# Swapping side chains on a minibinder for Enhancer of rudimentary homolog

A tyrosine on a strand of Enhancer of rudimentary homolog, from Ectocarpus, offers a binder both a ring to lean on and a backbone to hydrogen-bond with. Our starting design, a helical minibinder of 76 residues, meets this tyrosine with its second helix and lays its first across neighbouring strands.

Target sequence: MGYHTILLVQRDSVNSRMYYDLPSTSQAMERVVKMYEARLKEVNPRQVHITYDITDLYGFIDELGDLSALVANTDTGMYTPHGKAWIKEYLFKYFQQQAET

Starting binder: MSEEEEELEEFRREVRILMLALAEALRRGRGNGRGSEPARALWKTLQALREANPQYAELTEFDLDAIEREFLRAMQ

Folding the sequences together gives this model.
């Protein structure tokens, strides 16, 4: 179940802001995961399989200058802004579900 | 940090995020027939936030008049 979600990311500098317009919240959170995995591939280009603990992903999120998820509320026609803490909690549940499969 | 200072910092962060999202949505919507829908929802969100916090409206570091002019022009 997902709502249209805008993901705003600022990596290393104030001029490195990225805007992602995604059809669901789950796709927005998958984008955060893919960003981290892409960074891991850049740092370890010889490693065929990327593995990491969720606390490593939290560290990546904490190092971002900004990370916000704007989740559409169709009842009001507005967005609900969420920060890093909410995103980490979402990702924890996301990985729990994957481990169960 | 006092409770009032925490509220002000949260307000500033939310305004900044919404303004940045709105500016980008407007930029992307110029060539797209459906690009105005996120901008309208973001604008509505920003206005609701400002109306809910009139005590902080004059303390923002952002040029809200400029973004408002850009939004109104884009929606007409």
């Amino acid at each position: 179940m997902g709502y249209h979600t805008i993901l705003l990311v600022q990596r290393d500098s104030v001029n490195s802001r990225m805007y992602y317009d995604l059809p669901s919240t789950s796709q927005a959170m998958e984008r955060v995961v893919k960003m981290y995995e892409a960074r891991l591939k850049e740092v370890n280009p010889r490693q065929v399989h990327i593995t990491y603990d969720i606390t490593d992903l939290y560290g990546f999120i904490d190092e971002l200058g900004d990370l916000s998820a704007l989740v559409a509320n169709t009842d009001t026609g507005m967005y609900t802004p969420h920060g890093k803490a909410w995103i980490k909690e979402y990702l924890f549940k996301y990985f729990q579900q994957q481990a169960e499969t | 940090m006092s409770e009032e200072e925490e509220e002000l910092e949260e307000f500033r962060r939310e305004v900044r995020i919404l303004m940045l999202a709105l500016a980008e949505a407007l930029r992307r919507g110029r060539g797209n027939g459906r690009g105005s829908e996120p901008a309208r929802a973001l604008w509505k969100t920003l206005q609701a936030l400002r109306e809910a916090n009139p005590q902080y409206a004059e303390l923002t570091e952002f040029d809200l008049d400029a973004i408002e002019r850009e939004f109104l022009r884009a929606m007409q």

All structures and binding effects here are computed predictions, not measurements. Every swap is made in the binder.

## Design 1: A21V and T45Y

This pair, compared with the starting design, is predicted to reduce affinity sharply. Originally A21 on helix 1 rests against target L8, while T45 on helix 2 touches target M78 and hydrogen-bonds to the backbone of target Y79. The variant has no reliable placement, perhaps because larger side chains crowd the interface. Both swaps are dropped.

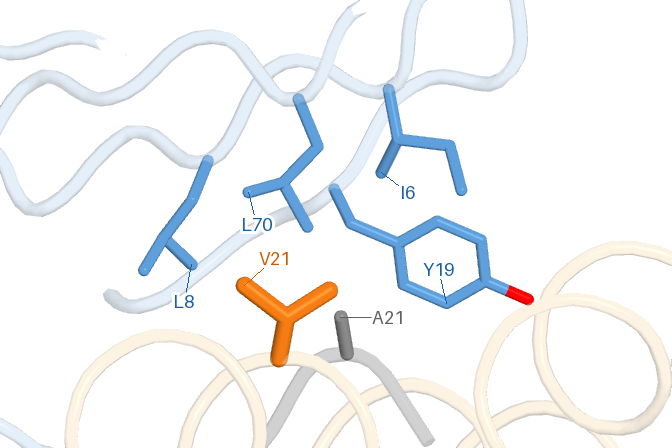
A21V beside target I6, L8, Y19 and L70, with the old side chain gray, the new one orange and target residues blue. Here and below, any dashes link polar atoms that lie close in one sampled model; some don't hold up in repeat predictions, and the text doesn't count them.

## Design 2: K44A and T45S

The thing to know about these helix 2 swaps is that they strengthen the predicted interaction. A44 gives up lysine's hydrogen bond to the backbone of target T76 but still touches target M78. S45 keeps the backbone bond to target Y79 and now nestles against that residue. Smaller side chains may let the binder settle better, since its I17 and L18 also reach target P81. Both swaps carry forward.

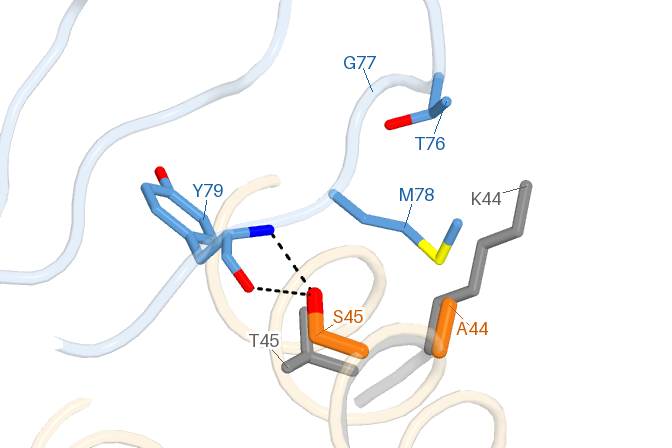
K44A and T45S beside target T76, G77, M78 and Y79.

## Design 3: R16F and R28V

With these helix 1 swaps in place, the binder is expected to hold the target more loosely. F16 cannot replace arginine's salt bridge to target D66, and the short V28 loses contact with target Y19. Either loss could matter, and both arginines stay.

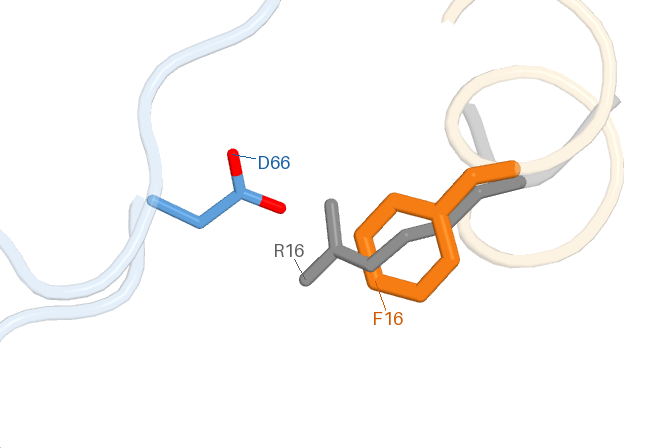
R16F beside target D66.

## Design 4: E14M and A41Q

This pair is predicted to preserve the affinity of the best design so far. Binder position 14 still touches target P81, and position 41 still touches target Y79, suggesting that neither contact demands a particular side chain. Neither swap is kept.

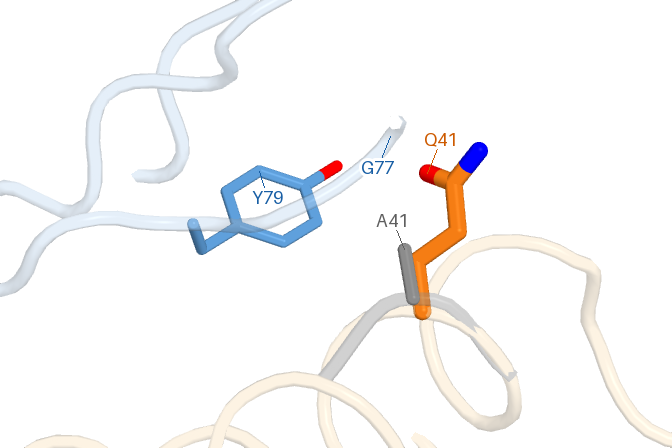
A41Q beside target G77 and Y79.

## Design 5: A21N and P38D

These swaps greatly weaken the modelled interaction. Beforehand, binder A21 lies against target L70, and binder P38 grazes a patch that includes target D21. No dependable bound arrangement emerges afterwards. Burying a polar amide or bringing like charges together could be responsible, and both swaps are discarded.

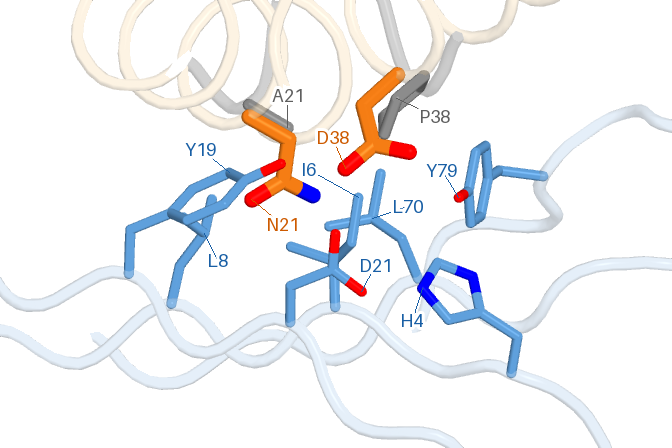
A21N and P38D, laid onto the earlier design's pose, near target residues including L8, D21, L70 and Y79.

## Design 6: L42V and S45N

Once these helix 2 swaps are made, predicted binding is far looser. L42 had spanned target I6 and Y79, with S45 bonding to that tyrosine's backbone. The variant cannot be positioned with confidence; valine may be too short, or asparagine too large. The best design so far stands.

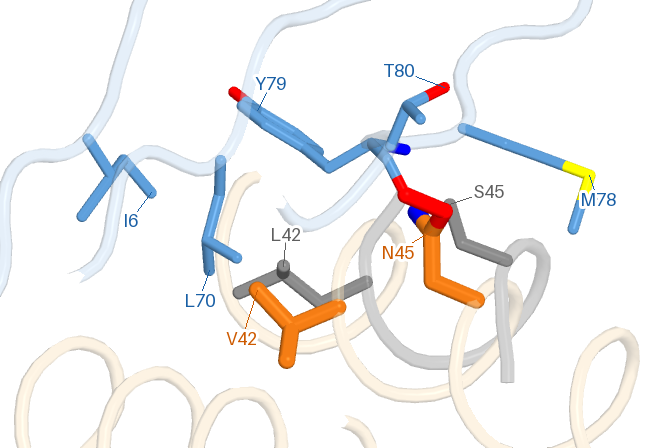
L42V and S45N near target I6, L70, M78 and Y79.

## Design 7: A44V and S45N

Compared with the best design so far, this pair is predicted to reduce affinity greatly. N45 retains the backbone bond to target Y79, but V44 only brushes target M78. Binder L18 loses target L70 and P81, and binder L42 loses target I6. Added bulk may lever the helices off their hydrophobic seats. Neither swap is retained.

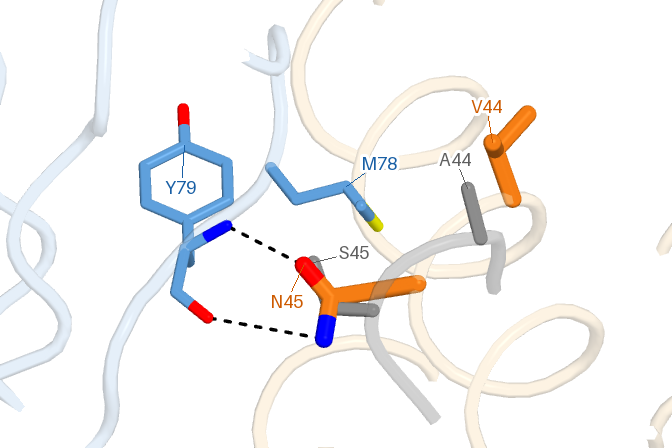
A44V and S45N beside target M78 and Y79.

## Design 8: R16F and L42Y

The main point about this pair is that it severely weakens the computed interaction. F16 removes the charge that paired with target D66, while Y42 puts a large polar ring where leucine fitted against target I6 and Y79. Crowding is plausible, though there is no trustworthy complex to inspect. Both swaps are dropped.

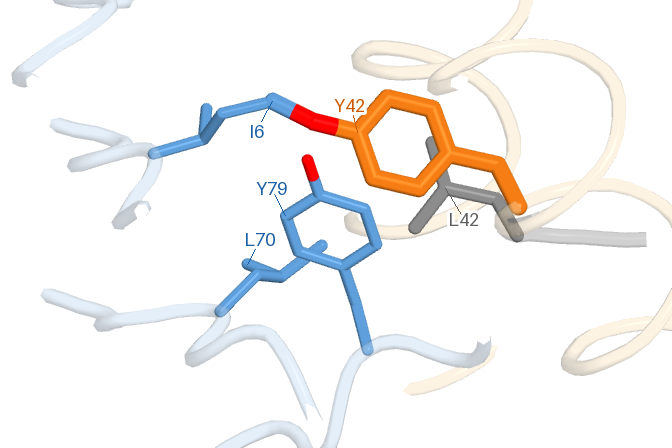
L42Y beside target I6, L70 and Y79.

## Design 9: L20T and P38I

With these swaps, the binder is predicted to grip more tightly. T20 on helix 1 settles against target L8 and R17, which leucine only skimmed. I38 on helix 2, like proline, makes only glancing contact. Elsewhere, binder E24 gains a salt bridge to target R17, and binder R34 a hydrogen bond to target H4, so the benefit may be partly indirect. Both swaps carry forward.

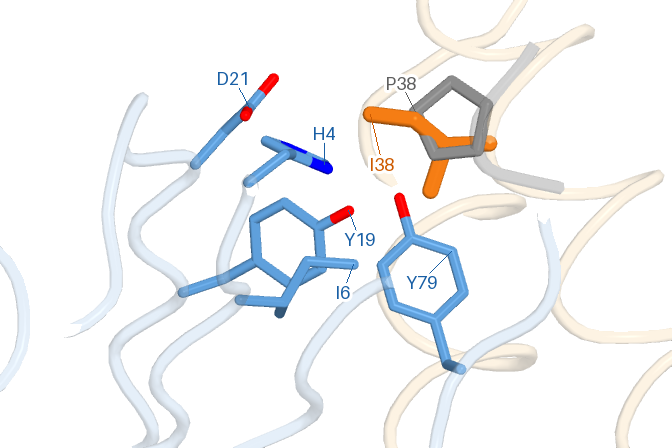
P38I near target H4, I6, Y19, D21 and Y79.

## Design 10: T20I and E24D

These helix 1 swaps are predicted to lower affinity relative to the best design so far. I20 keeps threonine's contacts, but D24 loses target R17, salt bridge included, while still touching target Y19. Aspartate has glutamate's charge with less reach, which may explain the decline. Neither swap is kept.

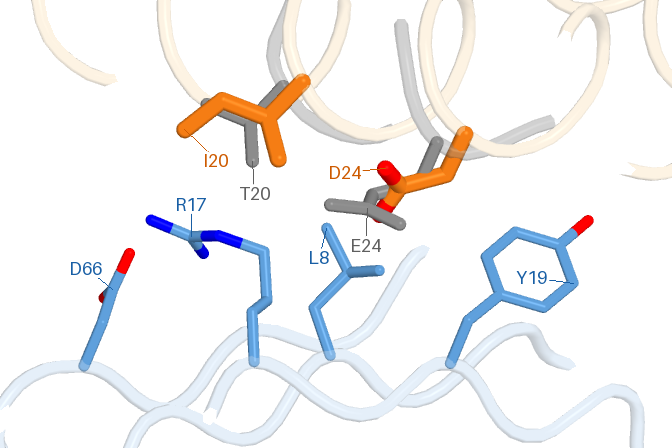
T20I and E24D near target L8, R17, Y19 and D66.

## Design 11: T20N and A41G

This pair leaves the predicted strength of the interaction about the same. N20 holds target R17 but loses target L8, G41 scarcely reaches target Y79, and binder L42 loses target I6. The contacts do not explain why these losses are tolerated. T20 and A41 stay.

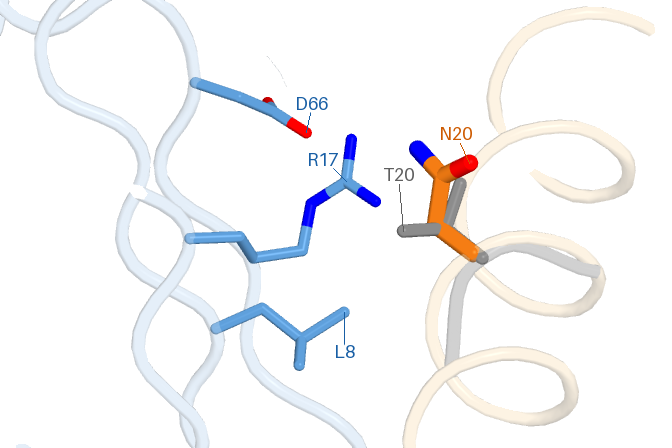
T20N beside target L8, R17 and D66.

## Design 12: E24W and A25F

Once helix 1 carries these aromatic rings, the binder is expected to bind more loosely. Both touch target Y19, and F25 adds target I6. However, W24 forfeits the salt bridge to target R17, and binder L18, T20 and R28 lose target L70, L8 and Y19, respectively. The rings may win local contacts by displacing the rest of the helix. Both are discarded.

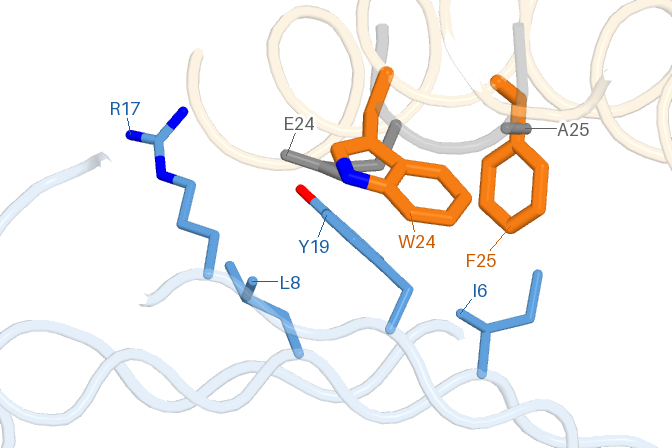
E24W and A25F near target I6, L8, R17 and Y19.

## Design 13: I17S and L42A

Against the best design so far, this pair is predicted to reduce affinity steeply. Binder I17 had covered target S68, L70, P81 and H82; serine offers only a hydrogen bond to S68. On helix 2, A42 loses target I6 and hardly meets target Y79. Stripping hydrophobic surface from both helices probably costs more than the new bond returns, and neither swap survives.

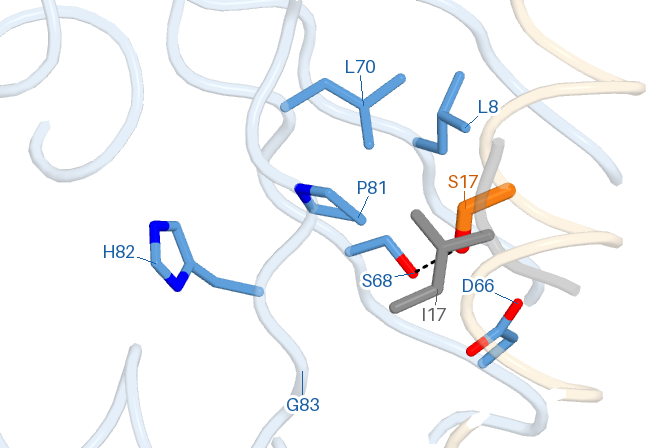
I17S near target residues including S68, L70, P81 and H82.

## Design 14: G35Q and L64F

The thing to know about this pair is that it strengthens the modelled interaction. Where glycine made no lasting contact, Q35 on helix 2 hydrogen-bonds to target Y19 and D21 and leans on that tyrosine. Binder I38 gains contact with target D21, although binder E24 loses its salt bridge. F64 on helix 3, like leucine, stays off the target. Q35 is thus the likelier contributor, but it is not tested alone. Both swaps carry forward.

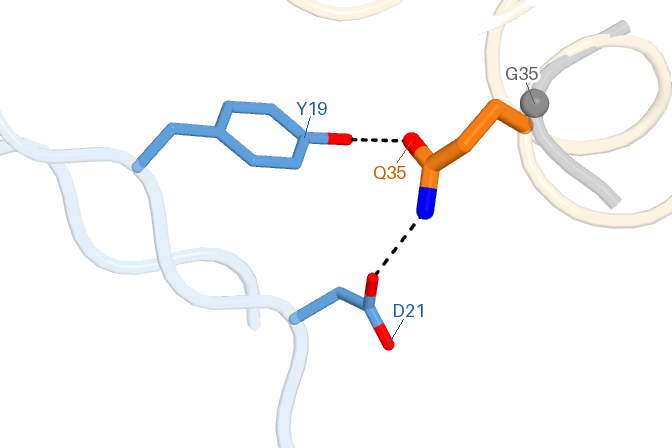
G35Q beside target Y19 and D21.

## Design 15: S36A and A41G

With these helix 2 swaps, the binder is predicted to bind about as before. Position 36 has no persistent target contact either way. G41 largely withdraws from target Y79 and binder A48 loses target M78, suggesting that these contacts contribute little. Neither swap is kept.

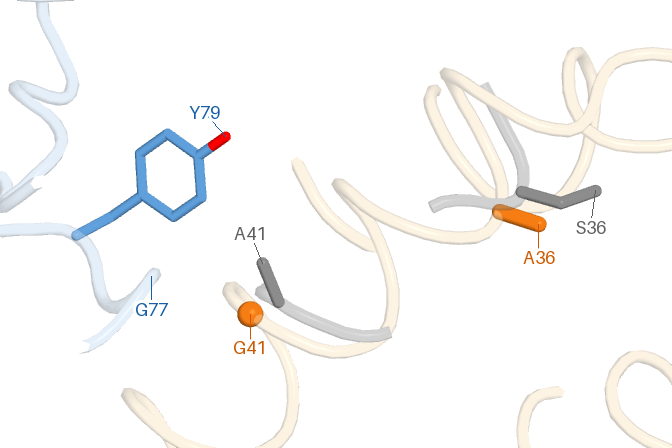
S36A and A41G with target G77 and Y79.

## Design 16: E14D and G33A

This pair, compared with the best design so far, is predicted to preserve affinity. The shorter D14 still reaches target P81, and binder position 33 engages the target with neither glycine nor alanine. These swaps are left out.

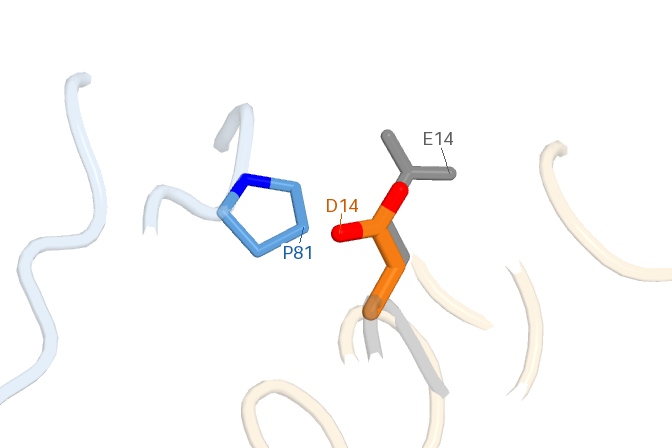
E14D beside target P81.

## The design with L20T, G35Q, P38I, K44A, T45S and L64F

Design 14 is the best overall, with a confidently modelled interface and far better predicted binding than the start.

Final binder: MSEEEEELEEFRREVRILMTALAEALRRGRGNGRQSEIARALWASLQALREANPQYAELTEFDFDAIEREFLRAMQ

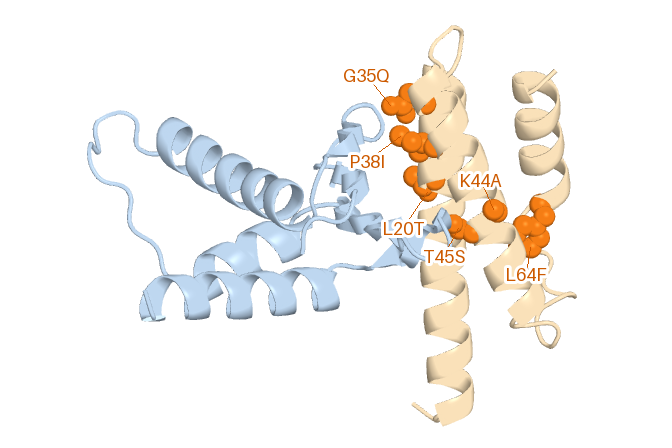
The final complex, with the target pale blue, the binder pale orange and side chains that differ from the start as orange spheres.

## What this target wants from a binder

The predictions favor a core of medium-sized hydrophobic side chains: binder I17 and L18 over target L70 and P81, and binder L42 against target I6 and Y79. Beside them, they favor small residues at binder positions 21, 44 and 45, with S45 bonding to the backbone of target Y79.

Around this core, they favor polar side chains with reach: binder R16 for target D66, Q35 for target Y19 and D21, and E24 and R28 along target Y19. Binder T20 and I38 are favored together, while positions 14 and 41 tolerate the alternatives tried.

Because the swaps come in pairs, each single-position preference is an inference. With that limit, the predictions argue against adding bulk at binder positions 21, 44 and 45, shrinking I17, replacing L42 with something smaller or aromatic, removing the charge of R16, shortening E24, or placing rings at 24 and 25.